# Mutating an antibody Fv against an Algoriphagus YwbE family protein

The target was a YwbE family protein from Algoriphagus.

Target sequence: MDRKTLPGNIRKNIQIGDEVTIVQKHHQRSGELTEGFVKRILTSSPSHPHGIKVMLDTGEVGRVKEVFPEED

Starting Fv, numbered sequentially along each chain: VH: QVQLVQSGAEVKKPGASVKVSCKASGYTISRYEMNWMRQAPGQGLEWMGWILPLHDLIKYADKFQGRVTFTLDTSISTAYMELSRLRSDDTAVYYCAREATIRGYDLAYWGQGTLVTVSS VL: DVVMTQSPLSLPVTLGQPASISCRSSQSLLTSNGETLLHWYLQKPGQSPQLLIYKASNRASGVPDRFSGSGSGTDFTLKISRVEAEDVGVYYCMQTLQAPFTFGQGTKLEIK

Nothing here was measured: structures and binding effects alike were predicted by computation.

## 1. Light-chain N33Y

For the light-chain N33Y mutant, predicted affinity declined, and the starting design remained the incumbent. In CDR-L1, Asn33 had rested against the target's strand residues Gly17 and Phe37. With tyrosine, the complex could not be modelled reliably, perhaps because there was too little room for the ring.

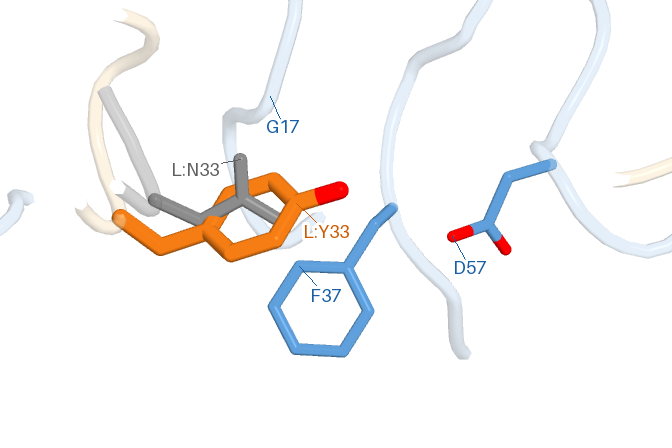
Light-chain N33Y, with the old side chain in gray, the new one in orange, and target Gly17, Phe37 and Asp57 in blue. Only one of the repeated predictions is pictured each time, with dashes for its possible hydrogen bonds; the text goes by what most predictions agree on, which may be fewer bonds.

## 2. Light-chain T96Y

Consider light-chain T96Y, which left predicted binding about the same and was not kept. Thr96 in CDR-L3 had only grazed target Arg40. The tyrosine hydrogen-bonded to that arginine, and heavy-chain Glu99 gained a salt bridge to it, yet the extra contacts brought no clear benefit.

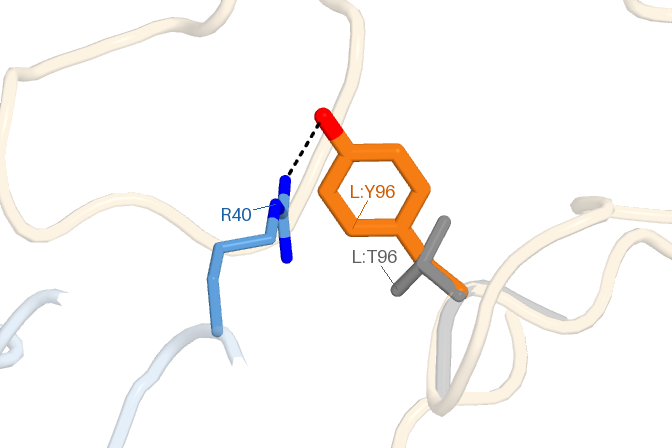
Light-chain T96Y beside target Arg40.

## 3. Heavy-chain W50Y and light-chain F101Y

Heavy-chain W50Y was paired with light-chain F101Y, and the verdict was a predicted loss. Trp50 in CDR-H2 had lain against target Arg40 and Leu42, while Phe101 in CDR-L3 also met Arg40. The mutant gave no dependable binding geometry. Both positions remained aromatic, so ring shape or an added hydroxyl may have mattered.

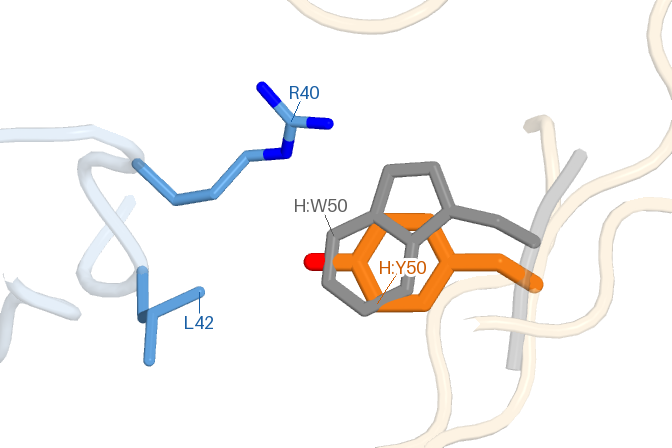
Heavy-chain W50Y with target Arg40 and Leu42.

## 4. Heavy-chain G104A

With heavy-chain G104A built in, the Fv became a tighter predicted partner and the new incumbent. The backbone of Gly104 in CDR-H3 had hydrogen-bonded to target Lys39. Alanine made no persistent target contact, but heavy-chain Glu33 gained a salt bridge to that lysine. Since alanine allows fewer backbone conformations than glycine, it may have steadied the loop.

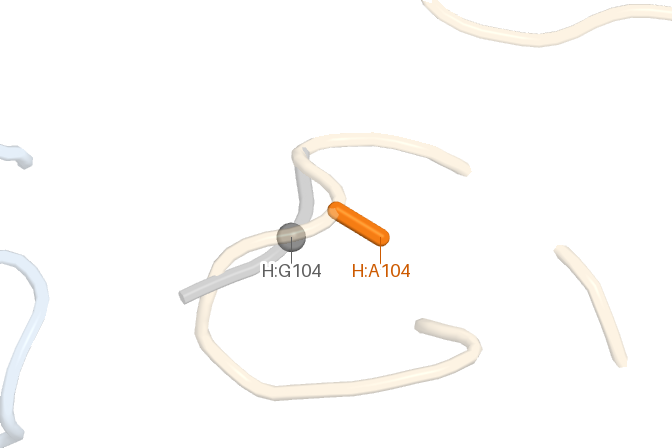
Heavy-chain G104A, with no target residue near enough to draw.

## 5. Heavy-chain P53A and R103S

Heavy-chain P53A and R103S together were predicted to raise affinity, and both were carried forward. Position 53 in CDR-H2 had no lasting hold on the target before or after. In CDR-H3, Ser103 still touched target Asp57 but gave up the arginine's salt bridge. The contacts did not explain the gain, and neither mutation could be credited alone.

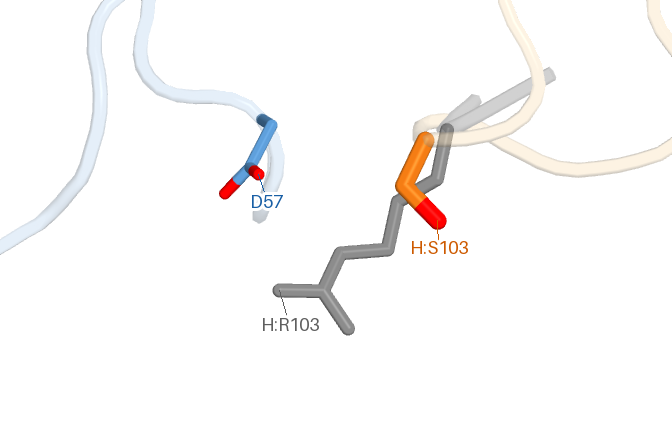
Heavy-chain R103S beside target Asp57.

## 6. Heavy-chain S103Y, light-chain S32G and N33H

For the mutant combining heavy-chain S103Y with light-chain S32G and N33H, computed affinity fell sharply. Light-chain Ser32 had hydrogen-bonded to the target backbone at Ile16, Gly17 and Asp18, and to the Asp18 side chain. Glycine retained only the backbone-to-backbone bond with Ile16.

Light-chain His33 kept the packing on target Gly17 and Phe37 and added a backbone bond to Gly17, while heavy-chain Tyr103 still met target Asp57. The missing serine hydroxyl was therefore the likeliest cause, though it was not isolated.

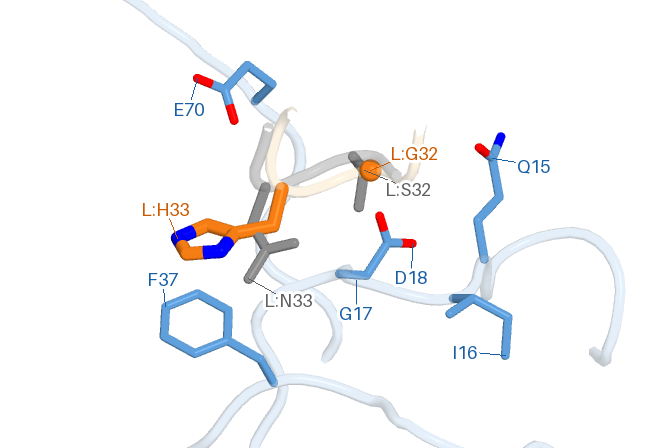
Light-chain S32G and N33H with target Ile16, Gly17, Asp18 and Phe37.

## 7. Light-chain E35K

Next came light-chain E35K, which made little difference to modelled binding, so the incumbent stayed. Neither glutamate nor lysine at this CDR-L1 position engaged the target consistently, which probably explained why a charge reversal mattered so little.

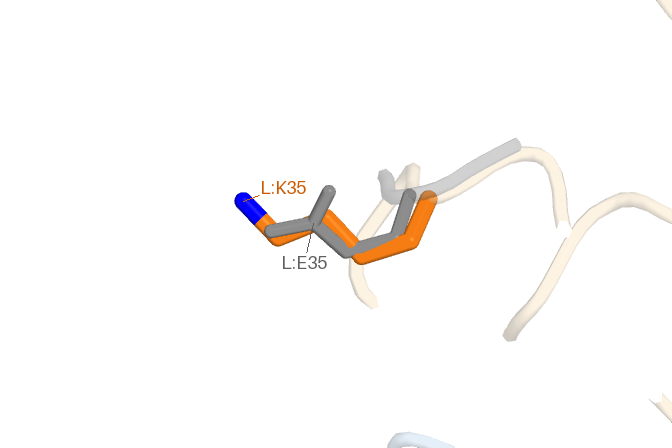
Light-chain E35K, with no target residue close enough to show.

## 8. Heavy-chain T101S and D106E, light-chain E35K

Light-chain E35K returned alongside heavy-chain T101S and D106E. The verdict was a predicted gain, and all three entered the incumbent. This time Lys35 formed a salt bridge with target Asp57. In CDR-H3, Ser101 brushed target Lys39 where threonine had made no regular contact, and position 106 stayed disengaged.

Elsewhere in the heavy chain, Ala104 gained a backbone hydrogen bond to target Lys39, Glu33 lost its bridge to that lysine, and Ser103 eased off target Asp57. Because E35K alone had been neutral, one or both CDR-H3 mutations seemed necessary, perhaps shifting the loop so that Lys35 could reach its partner.

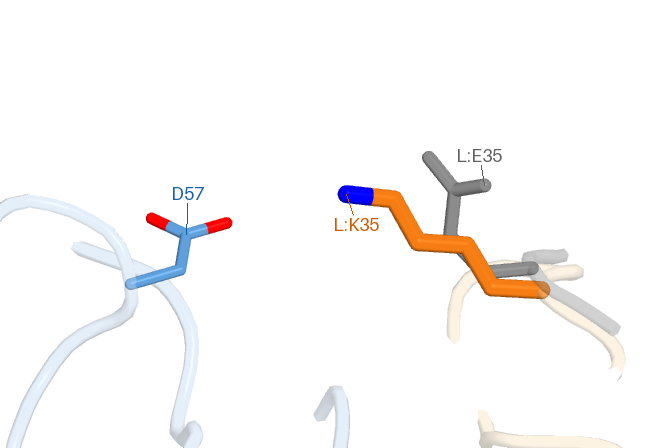
Light-chain E35K beside target Asp57.

## 9. Heavy-chain W50D and light-chain T31H

With heavy-chain W50D and light-chain T31H introduced, the Fv was a far looser predicted partner. Trp50 had covered target Arg40 and Leu42, and Thr31 in CDR-L1 had leaned on target Ile16. The mutant could not be placed with confidence. An aspartate near arginine might look attractive, but it probably could not replace the broad packing face of tryptophan; the histidine may also have contributed.

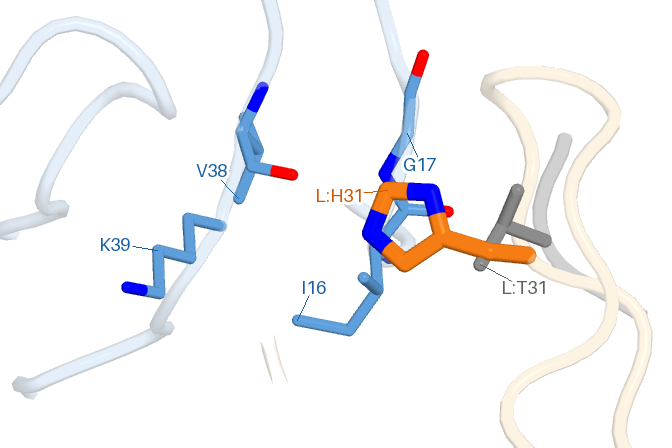
Light-chain T31H laid onto the incumbent's pose, with target Ile16, Gly17, Val38 and Lys39.

## 10. Heavy-chain S101T, light-chain T31I and F101G

Heavy-chain S101T with light-chain T31I and F101G was expected to lower affinity greatly. Heavy-chain Thr101 still skimmed target Lys39, and light-chain Ile31 still met target Ile16. However, light-chain Gly101 lost the packing on target Arg40, and light-chain Asn33 came away from target Phe37. New contacts from heavy-chain Glu33 and Ser103 did not compensate. Removal of the phenyl ring was the most plausible cause among the three.

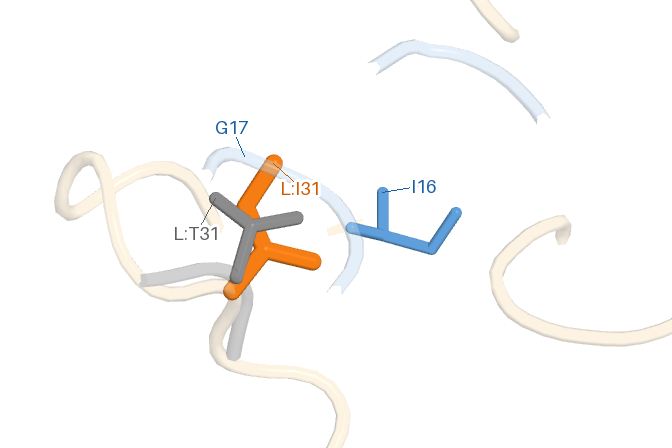
Light-chain T31I with target Ile16 and Gly17.

## 11. Heavy-chain S103D

For heavy-chain S103D, predicted affinity held roughly steady, and serine stayed. Ser103 had been only marginally in touch with target Lys39 and Asp57, whereas aspartate packed against Asp57. Any benefit from closer contact may have been offset by bringing two acids together.

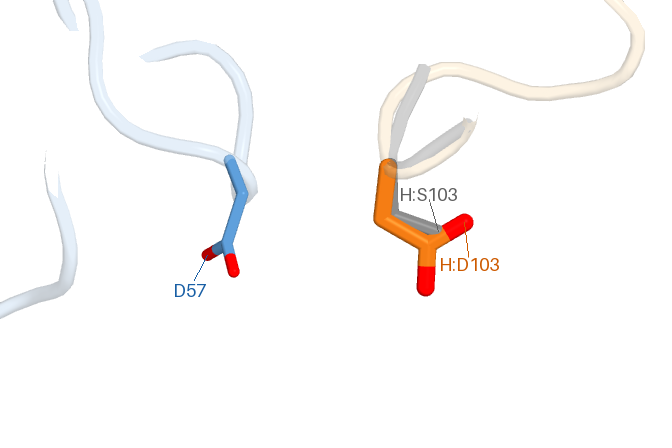
Heavy-chain S103D beside target Asp57.

## 12. Heavy-chain Y105D, light-chain S32N and N33V

Consider heavy-chain Y105D with light-chain S32N and N33V, which made modelled binding much worse. Tyr105 in CDR-H3 had packed against target Lys39, while aspartate scarcely reached Lys39 or Arg40. Light-chain Asn32 kept the main-chain bond to target Ile16 and a bond to Asp18, but lost serine's other bonds to the target backbone. Val33 preserved its predecessor's packing. The lost ring and the thinner hydrogen-bond network could each have been costly.

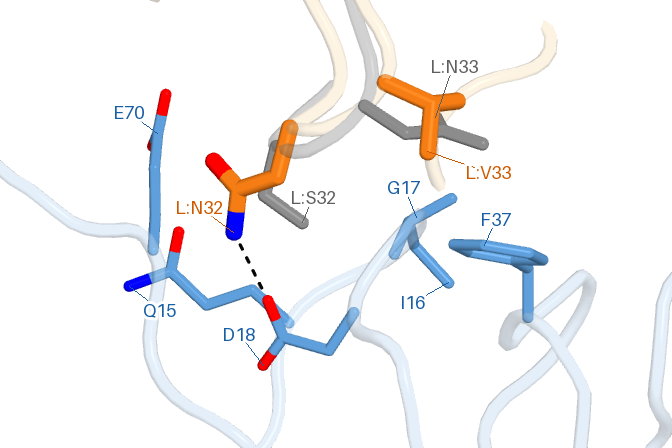
Light-chain S32N and N33V with target Ile16, Gly17, Asp18 and Phe37.

## 13. Heavy-chain L57W, light-chain T31M and N33W

Heavy-chain L57W came with light-chain T31M and N33W, and the verdict was a large predicted loss. In CDR-H2, Trp57 kept leucine's contact with target Leu42 and added Arg40. In the light chain, Met31 only grazed target Ile16 and Gly17, and Trp33 held Phe37 but not Gly17. The unmutated Ser32 between them now packed on Gly17 but lost hydrogen bonds to the backbone of Ile16, Gly17 and Asp18, suggesting that bulkier neighbours had displaced it.

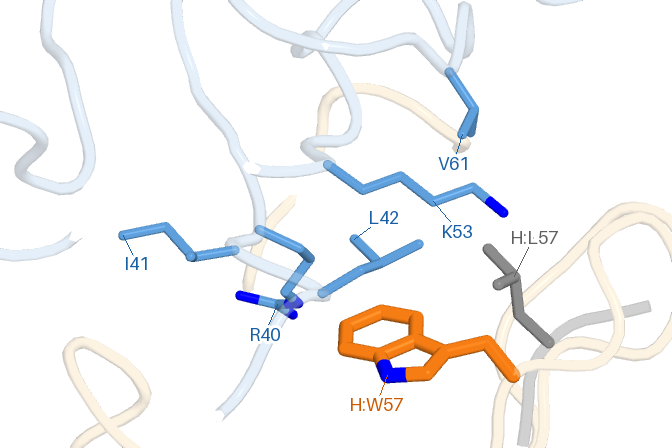
Heavy-chain L57W with target Arg40, Ile41, Leu42, Lys53 and Val61.

## 14. Heavy-chain I102N and light-chain F101Q

Given heavy-chain I102N and light-chain F101Q, the Fv was modelled as a looser partner. Position 102 in CDR-H3 kept its backbone hydrogen bond to target Lys39. Gln101 made only glancing contact with target Arg40, again pointing to the phenyl ring, although a cost from replacing isoleucine could not be excluded.

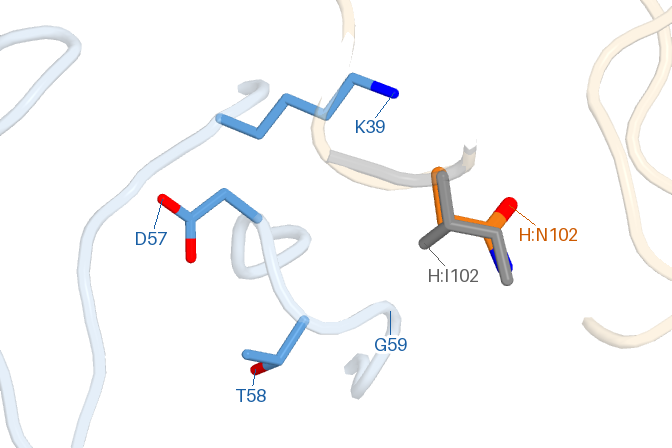
Heavy-chain I102N with target Lys39, Asp57, Thr58 and Gly59.

## 15. Heavy-chain L57V, light-chain S32R and F101L

Heavy-chain L57V with light-chain S32R and F101L was expected to lower affinity. Val57 still touched target Leu42. Arg32 kept the main-chain bond to target Ile16, lay along Gln15, Gly17 and Asp18, and formed salt bridges with Asp18 and Glu70, but gave up serine's other hydrogen bonds. Leu101 lost hold of target Arg40, though light-chain Thr96 gained a backbone bond to it. The new interactions apparently did not repay those lost.

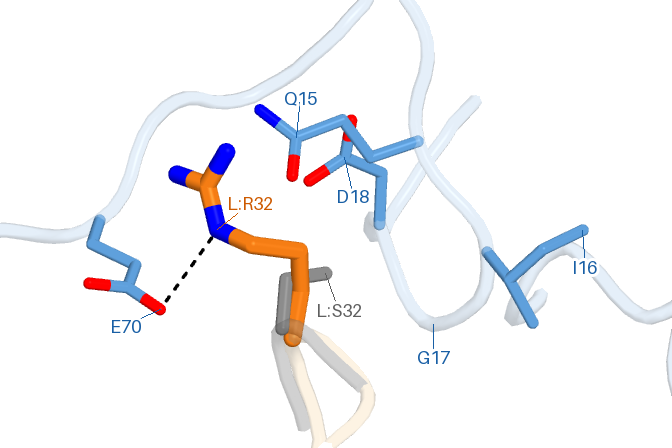
Light-chain S32R with target Gln15, Ile16, Gly17, Asp18 and Glu70.

## 16. Heavy-chain I102P and S103R

For the heavy-chain I102P and S103R mutant, computed affinity declined. Pro102 preserved the backbone bond to target Lys39. Arg103, like serine, only skirted target Lys39 and Asp57, now brushing Thr58 too, and did not recover its original salt bridge. These similar contacts left the decline unexplained.

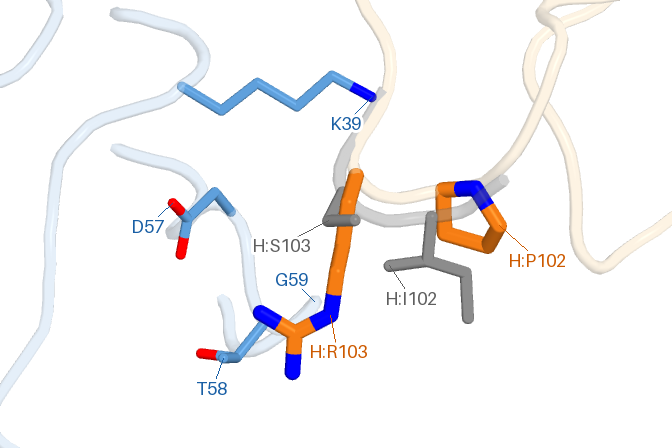
Heavy-chain I102P and S103R with target Lys39, Asp57, Thr58 and Gly59.

## The final design and what the predictions favored

Mutant 8 was the best overall, carrying heavy-chain P53A, T101S, R103S, G104A and D106E with light-chain E35K. Its predicted binding was far better than that of the starting Fv, and its interface was modelled with confidence.

Final Fv: VH: QVQLVQSGAEVKKPGASVKVSCKASGYTISRYEMNWMRQAPGQGLEWMGWILALHDLIKYADKFQGRVTFTLDTSISTAYMELSRLRSDDTAVYYCAREASISAYELAYWGQGTLVTVSS VL: DVVMTQSPLSLPVTLGQPASISCRSSQSLLTSNGKTLLHWYLQKPGQSPQLLIYKASNRASGVPDRFSGSGSGTDFTLKISRVEAEDVGVYYCMQTLQAPFTFGQGTKLEIK

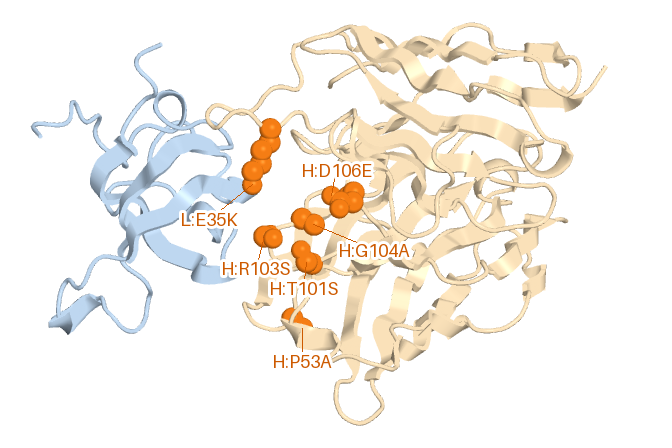
The final complex, with the target in pale blue, the Fv in pale orange, and side chains that differ from the start as orange spheres.

The predictions favored surrounding target Lys39 and Arg40 with both acids and aromatic rings, which suit the charged tips and long stems of these side chains. Lys39 was held by heavy-chain Glu99, Tyr105 and the backbones of Ile102 and Ala104. Arg40 was held by heavy-chain Glu33 and Trp50 and light-chain Phe101. Nearby, heavy-chain Leu52 and Leu57 supplied hydrophobic packing for target Met55 and Leu42, while heavy-chain His55 met target Gly59 and Val61.

Along target Ile16 to Asp18, the models preferred small polar residues: light-chain Ser32 for hydrogen bonding, flanked by Thr31 and Asn33, with light-chain Leu97 adding nonpolar cover on Ile16. Gains came with alanine at heavy-chain 104 and, in combination with other mutations, serine at heavy-chain 103 and a light-chain Lys35 reaching target Asp57.

The predictions argued against enlarging light-chain positions 31 and 33, replacing Ser32, or exchanging the aromatic residues around the target's basic pair, even for acids of complementary charge. Apart from light-chain N33Y, those warnings rested on mutations made together.